Sequence variants of a minibinder against a fungal A/B barrel protein

The target is a stress-response A/B barrel domain-containing protein from Sordariomycetes. The site is a helical face with exposed hydrophobic and acidic side chains, together with a neighbouring loop and the N-terminus. The binder is a helical miniprotein of 78 residues. All structures and outcomes here are computed predictions, and none has been measured.

Target sequence: MTVTHILLVSFKASASQATIDSICKRIIAFKDTCLDPSGKPYVLATSGGINNNPEHSNKNMTHGFIIEFRNDADRVYFLDVDPAHKEFVKHIDPNNNDFLTLDFTDGAYGP

Starting binder: SKKEEEEKIIALLVKGANEGSALAIVWLNYLKHNPKWRGAMNLSDKQEKKLAKQYKKLKKEKPDEVAKIMAFFKKLLQ

Computed backbone of the complex, before any changes:
């Protein structure tokens, strides 16, 4: 079952636009840079951008991203092991105020 | 706690293995023989048999992929 990983980010006011752009590009590049231990890409899709919803229900999050995985094991590998993800964490940690993650399998709404 | 996190990881890997993930099958097979993870490997006898069968089938069908994944985890988790 595919897993959708939603990441919402609130960047610090001190983060430059160049830094924000670089971090955003790193996230979008995961579909190409995240390789499993056999050297194969395993991220199905990435998308994201700056919030453009006028409804003001963004909870101070400024950017949103979607990352899609084939299964739960690929998501675990991404979060805990993947070197491209670890490098991303080094860049975002000093530059974000807050983030939210929410994961789901399409069509699974609960018991 | 660290044990609760490890148990959650194991459960997700079991789910991935049941869906045919080569990464999950090889990773679980390595972890069940890793002393650091023994306490979190709460697999039933039925789950253990299923994993062993999945691993044997995968080695037969994709030997090069299995070898690469196993070598990676041996190096990473020493």
């Amino acid at each position: 079952m595919t897993v959708t990983h939603i990441l919402l980010v609130s960047f610090k006011a001190s983060a430059s636009q160049a830094t924000i752009d670089s971090i955003c590009k790193r996230i979008i590049a995961f579909k190409d840079t995240c390789l499993d231990p056999s050297g194969k890409p395993y991220v199905l899709a990435t998308s994201g951008g700056i919030n453009n919803n006028p409804e003001h229900s963004n909870k101070n999050m400024t950017h949103g991203f979607i990352i899609e995985f084939r299964n739960d094991a690929d998501r675990v590998y991404f979060l805990d092991v993947d070197p491209a993800h670890k490098e991303f964490v080094k860049h975002i940690d000093p530059n974000n105020n807050d983030f939210l993650t929410l994961d789901f399998t399409d069509g699974a709404y609960g018991p | 706690s660290k044990k609760e996190e490890e148990e959650k990881i194991i459960a997700l890997l079991v789910k991935g293995a049941n869906e045919g993930s080569a990464l999950a099958i090889v990773w679980l097979n390595y972890l069940k023989h890793n002393p650091k993870w023994r306490g979190a490997m709460n697999l039933s006898d039925k789950q253990e048999k299923k994993l062993a069968k999945q691993y044997k089938k995968l080695k037969k069908e994709k030997p090069d992929e299995v070898a690469k994944i196993m070598a990676f985890f041996k190096k990473l988790l020493q």

In the starting model, binder helix 1 lays I9, L12 and L13 across the target's D72, A73 and V76, while K15 pairs with target D72 and E19 hydrogen bonds to the backbone of target M1. Helix 2 adds L23 and W27 around target Y77, and helix 5 covers the target loop around P37. Each variant is compared with the parent sequence, meaning the best design up to that point.

With G16→Y, the modelled interface deteriorates sharply. G16 in helix 1 only grazes target A73, and the tyrosine variant has no reliable placement on the target. Glycine probably allows a close approach that leaves no room for a ring.

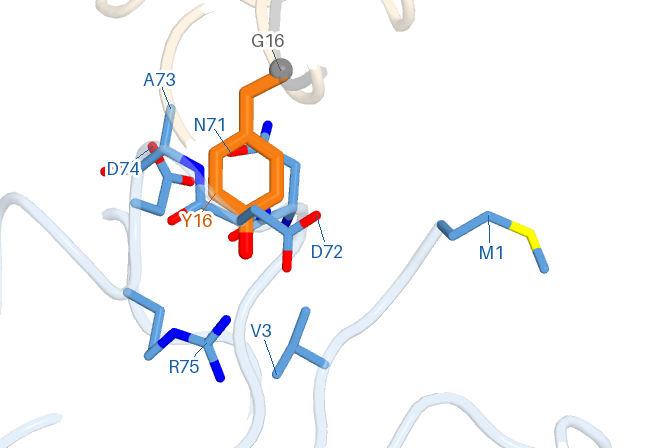
G16→Y overlaid on the parent pose near target D72, A73 and D74, with the old side chain gray, the new one orange and target residues blue. Throughout, dashed lines are the polar contacts of just the one model drawn; only those that persist from model to model count as bonds in the text.

A24→V + E65→L + F72→Y is predicted to bind far worse, with no dependable pose. In the parent, A24 brushes target A73, E65 forms a salt bridge with target K40, and F72 rests on target P37, Y77 and V81. Crowding, a lost charge pair or a buried hydroxyl could each be responsible.

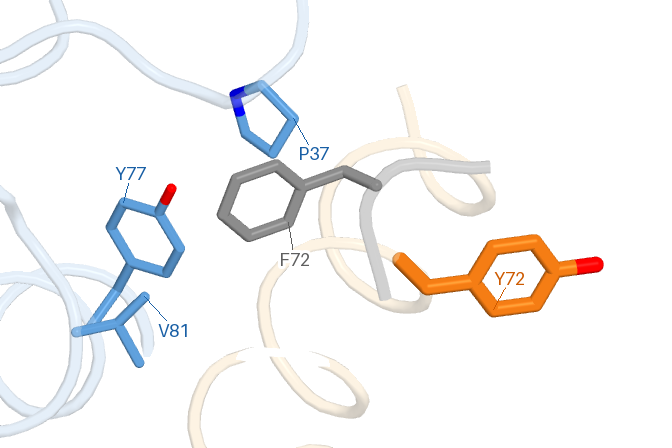
F72→Y beside target P37, Y77 and V81.

I9→Y underperforms in silico. The helix 1 isoleucine sits against target V76, a natural pairing of branched aliphatic groups. Tyrosine may be too long for that spot, though its pose is too uncertain to tell.

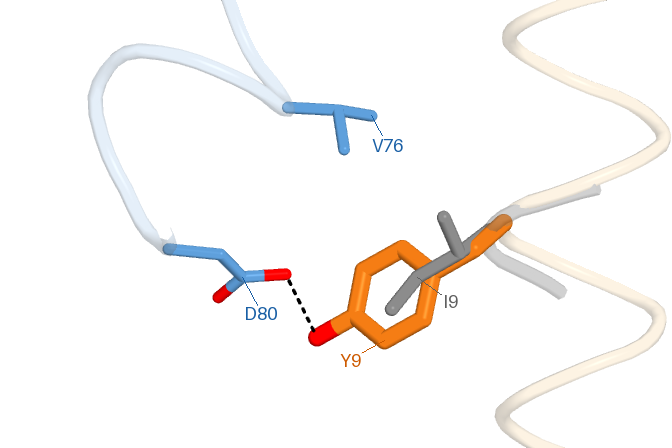
I9→Y with target V76 and D80.

L12→A is predicted to stabilize the complex and becomes the parent sequence. Leucine at this helix 1 position touches target D72 and V76, whereas alanine keeps only D72. Losing a contact does not itself explain a gain, but a small, helix-friendly residue may let the neighbouring side chains settle more comfortably.

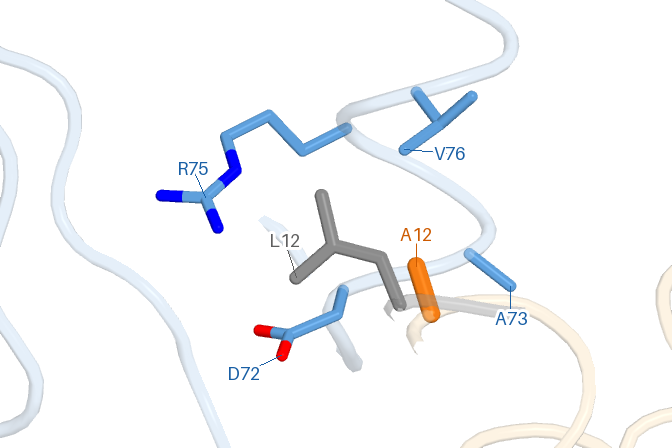
L12→A facing target D72, A73, R75 and V76.

E19→T + W27→S + I69→W is predicted to destabilize the complex severely, and no convincing binding mode remains. Three parental contacts are disturbed together: E19 with the target M1 backbone, W27 with target V76, Y77 and V81, and I69 with target P37. The damage cannot be assigned to any one.

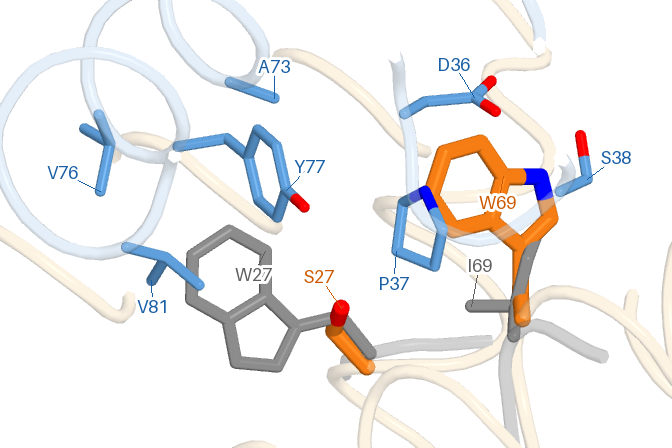
W27→S and I69→W overlaid on the parent pose, near target P37, V76, Y77 and V81.

For F73→I, predicted binding is far worse. The helix 5 phenylalanine lies against target Y77, and with isoleucine the binder cannot be placed reliably. A shorter, β-branched side chain presumably lacks the reach and flat surface of the ring.

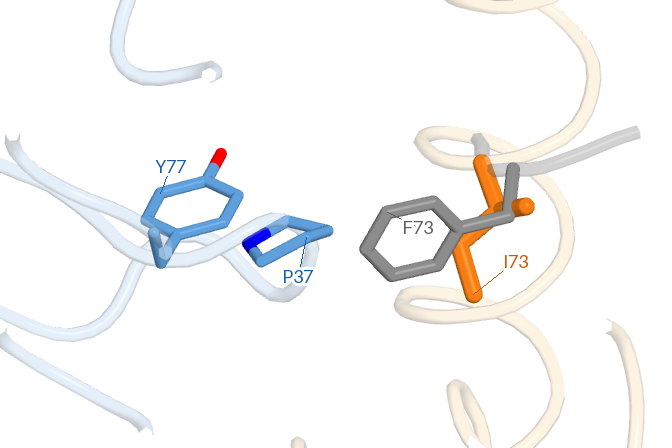
F73→I superimposed on the parent pose, with target P37 and Y77.

W27→M + A40→D + K50→E underperforms badly in silico, leaving the pose uncertain. Binder A40 and K50, in helices 3 and 4, have no consistent contact with the target, while W27 spans target V76, Y77 and V81. Loss of the broad indole is the natural suspect, but the new acids could also affect the fold or repel this acidic site.

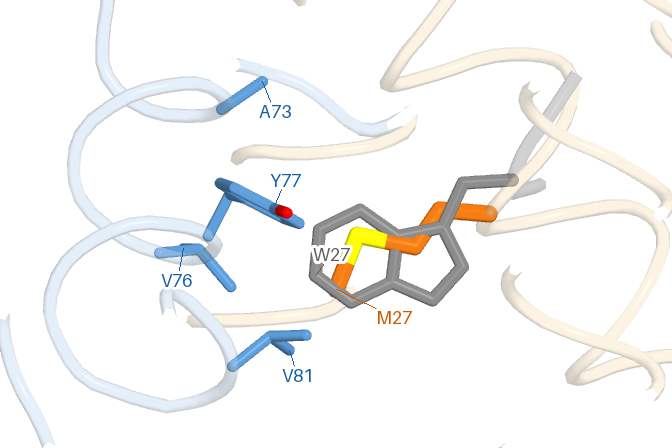
W27→M over target A73, V76, Y77 and V81.

L13→W makes the modelled interface deteriorate greatly. Leucine in helix 1 covers target A73, and tryptophan yields no trustworthy arrangement. Packing against an alanine brings a side chain close to the target backbone, so the indole probably does not fit.

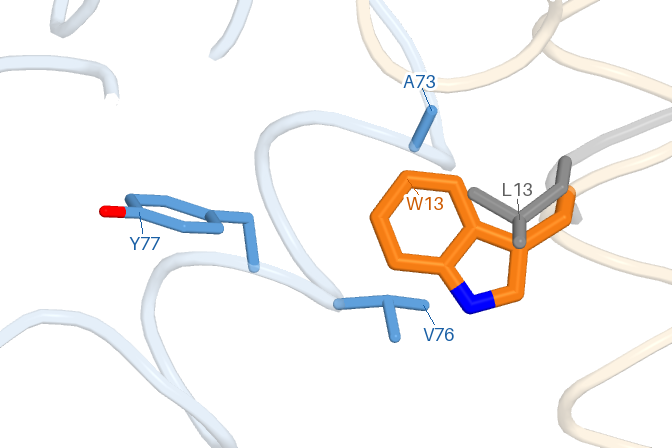
L13→W next to target A73, V76 and Y77.

E19→H is predicted to bind much worse. The helix 1 glutamate hydrogen bonds to the backbone of target M1, while the histidine variant has no well-defined pose. Histidine can also form hydrogen bonds, so glutamate's flexible reach or its negative charge near the target's N-terminus may be what matters.

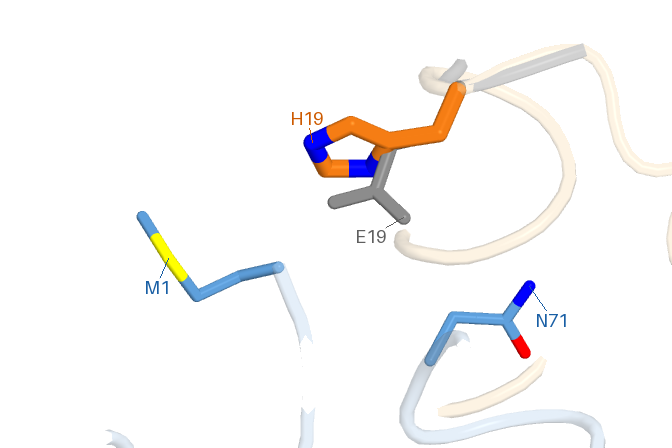
E19→H overlaid on the parent pose, beside target M1 and N71.

With A12→M, the modelled interface deteriorates. Methionine keeps alanine's contact with target D72 and reaches target V76, as leucine does. Even a flexible side chain appears to cost more here than that extra packing returns.

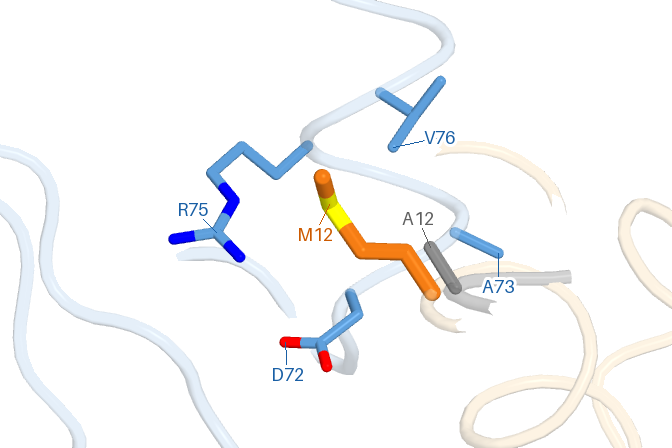
A12→M with target D72, A73, R75 and V76.

E5→K outperforms the parent in silico and is carried forward. The glutamate, early in helix 1, has no lasting contact with the target, but lysine forms a salt bridge with target D80. The charge reversal likely helps by giving an acid at the edge of the site a complementary partner.

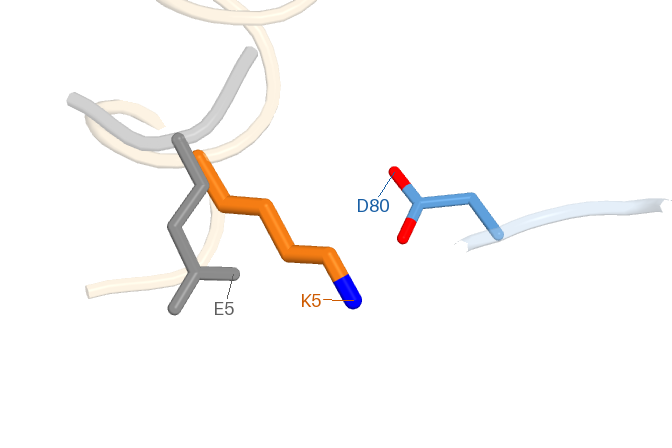
E5→K and target D80.

F72→N is predicted to destabilize the complex. The helix 5 phenylalanine covers target P37, Y77 and V81, while asparagine keeps only P37 and adds a hydrogen bond to its backbone. Binder I69 also gains contact with target S38, and binder F73 and L76 with target P37. In this background, those gains apparently fall short of replacing the ring.

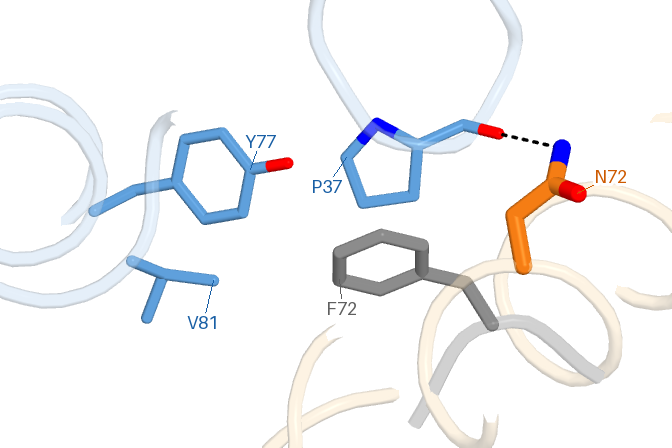
F72→N near target P37, Y77 and V81.

With E6→R + I69→M + F72→N, the modelled interface improves, and all three mutations enter the parent sequence. N72 again hydrogen bonds to the target P37 backbone, and M69 touches target P37 and S38 where isoleucine touches only P37. Binder L23 picks up target D74, binder F73 target P37, and binder L76 target Y77. Since F72→N alone underperforms, one or both companions must make the difference. Methionine may fit the loop better, while position 6, with no steady contact before or after, could act through longer-range attraction to the acidic site.

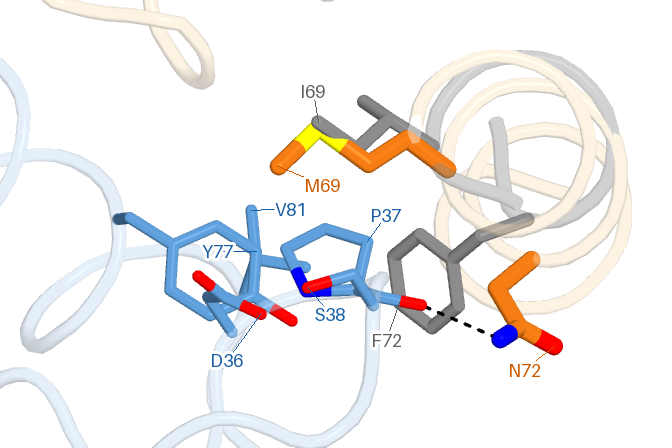
F72→N and I69→M with target D36, P37, S38, Y77 and V81.

N72→I is predicted to bind far worse. Isoleucine still touches target P37 but cannot make the side-chain hydrogen bond, and binder L76 loses target Y77. This suggests that, with the ring gone, the polar link helps position helix 5.

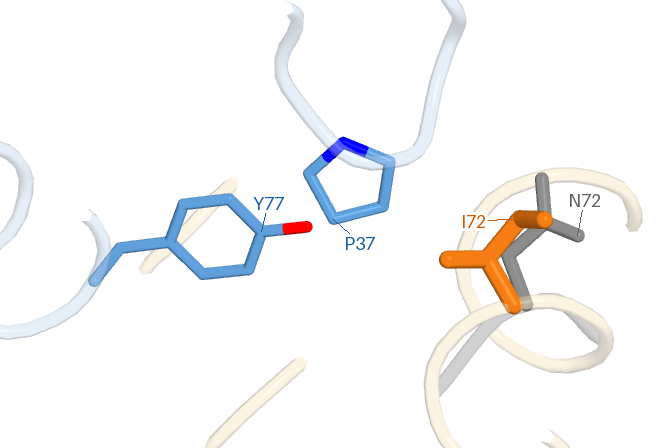
N72→I beside target P37 and Y77.

A12→L underperforms the parent in silico. Leucine adds target V76 to alanine's contact with target D72, but binder L76 comes away from target Y77. Bulk on helix 1 may shift how the whole binder sits, which would fit the other results at position 12.

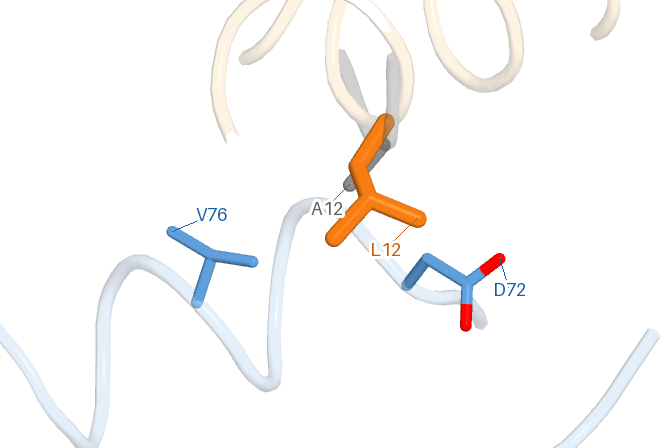
A12→L against target D72 and V76.

Under I9→H + L13→I + M69→L, the modelled interface deteriorates steeply. H9 retains target V76 and adds a hydrogen bond to target D80, but binder K5 loses its salt bridge to that acid. I13 only skims target A73, while L69 preserves the contacts with target P37 and S38. Binder L23 and L76 also lose target D74 and Y77, respectively. The new hydrogen bond seems a poor trade, though no single mutation is isolated.

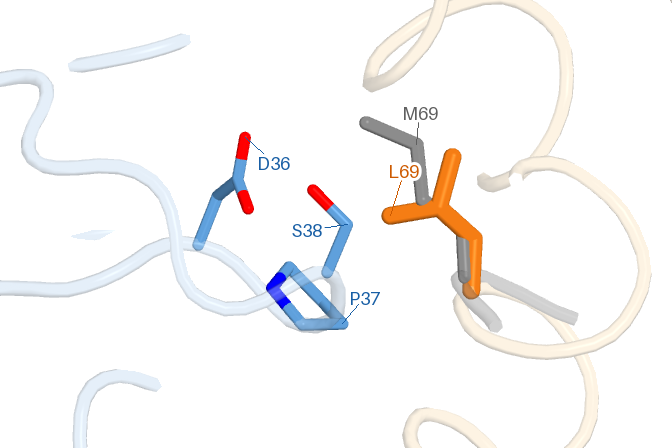
M69→L along target D36, P37 and S38.

L13→V + A24→E + E65→P is predicted to destabilize the complex strongly, and no credible pose emerges. Valine shortens the side chain covering target A73, glutamate brings a charge close to that same residue, and proline removes the salt bridge to target K40 and may distort helix 5. Any of these could contribute.

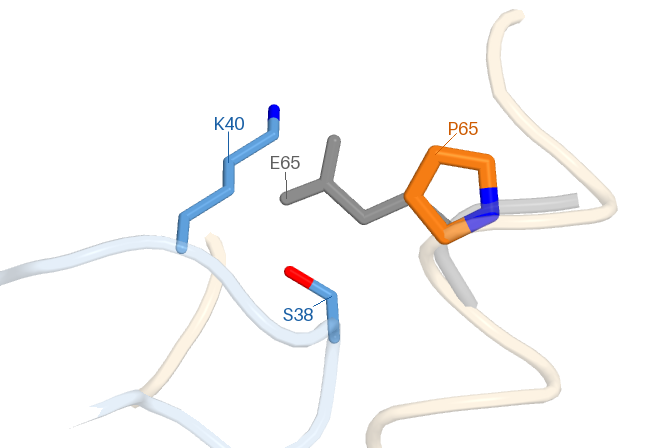
E65→P superimposed on the parent pose, with target S38 and K40.

The best design overall carries E5→K + E6→R + L12→A + I69→M + F72→N. It is predicted to bind far better than the starting binder, and its interface is modelled with confidence.

Final binder: SKKEKREKIIAALVKGANEGSALAIVWLNYLKHNPKWRGAMNLSDKQEKKLAKQYKKLKKEKPDEVAKMMANFKKLLQ

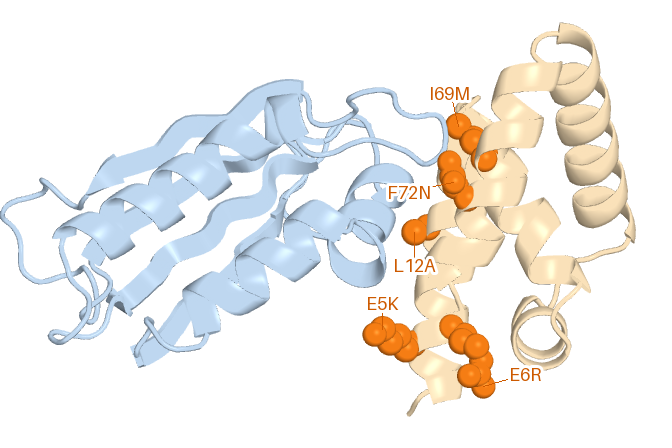
The final complex, with the target pale blue, the binder pale orange and side chains that differ from the start as orange spheres.

For this target, the predictions favor a hydrophobic centre with well-placed polar contacts around it. Binder I9 and L13 supply medium aliphatic side chains for target V76 and A73, while L23 and the broad ring of W27 gather around target Y77. Binder position 73 prefers phenylalanine to isoleucine and ends up against target P37. Binder L76 and L77 extend the patch over target V81, though neither is varied here.

Around that centre, the models favor lysine at binder position 5 for target D80 and glutamate at 19 for the target M1 backbone, and they retain the salt bridges from K15 to target D72 and from E65 to target K40. At the target's P37 loop they favor a hydrogen-bonding asparagine at binder position 72, but it comes out ahead only in the variant that also brings M69 and R6.

The main thing the predictions disfavor is extra bulk on the contact face of helix 1. They prefer alanine at 12, glycine over tyrosine at 16, and the original aliphatic residues over the aromatics tried at 9 and 13. A side chain that touches more of the target can still give a poorer modelled complex, so judge each added contact by what happens across the rest of the interface.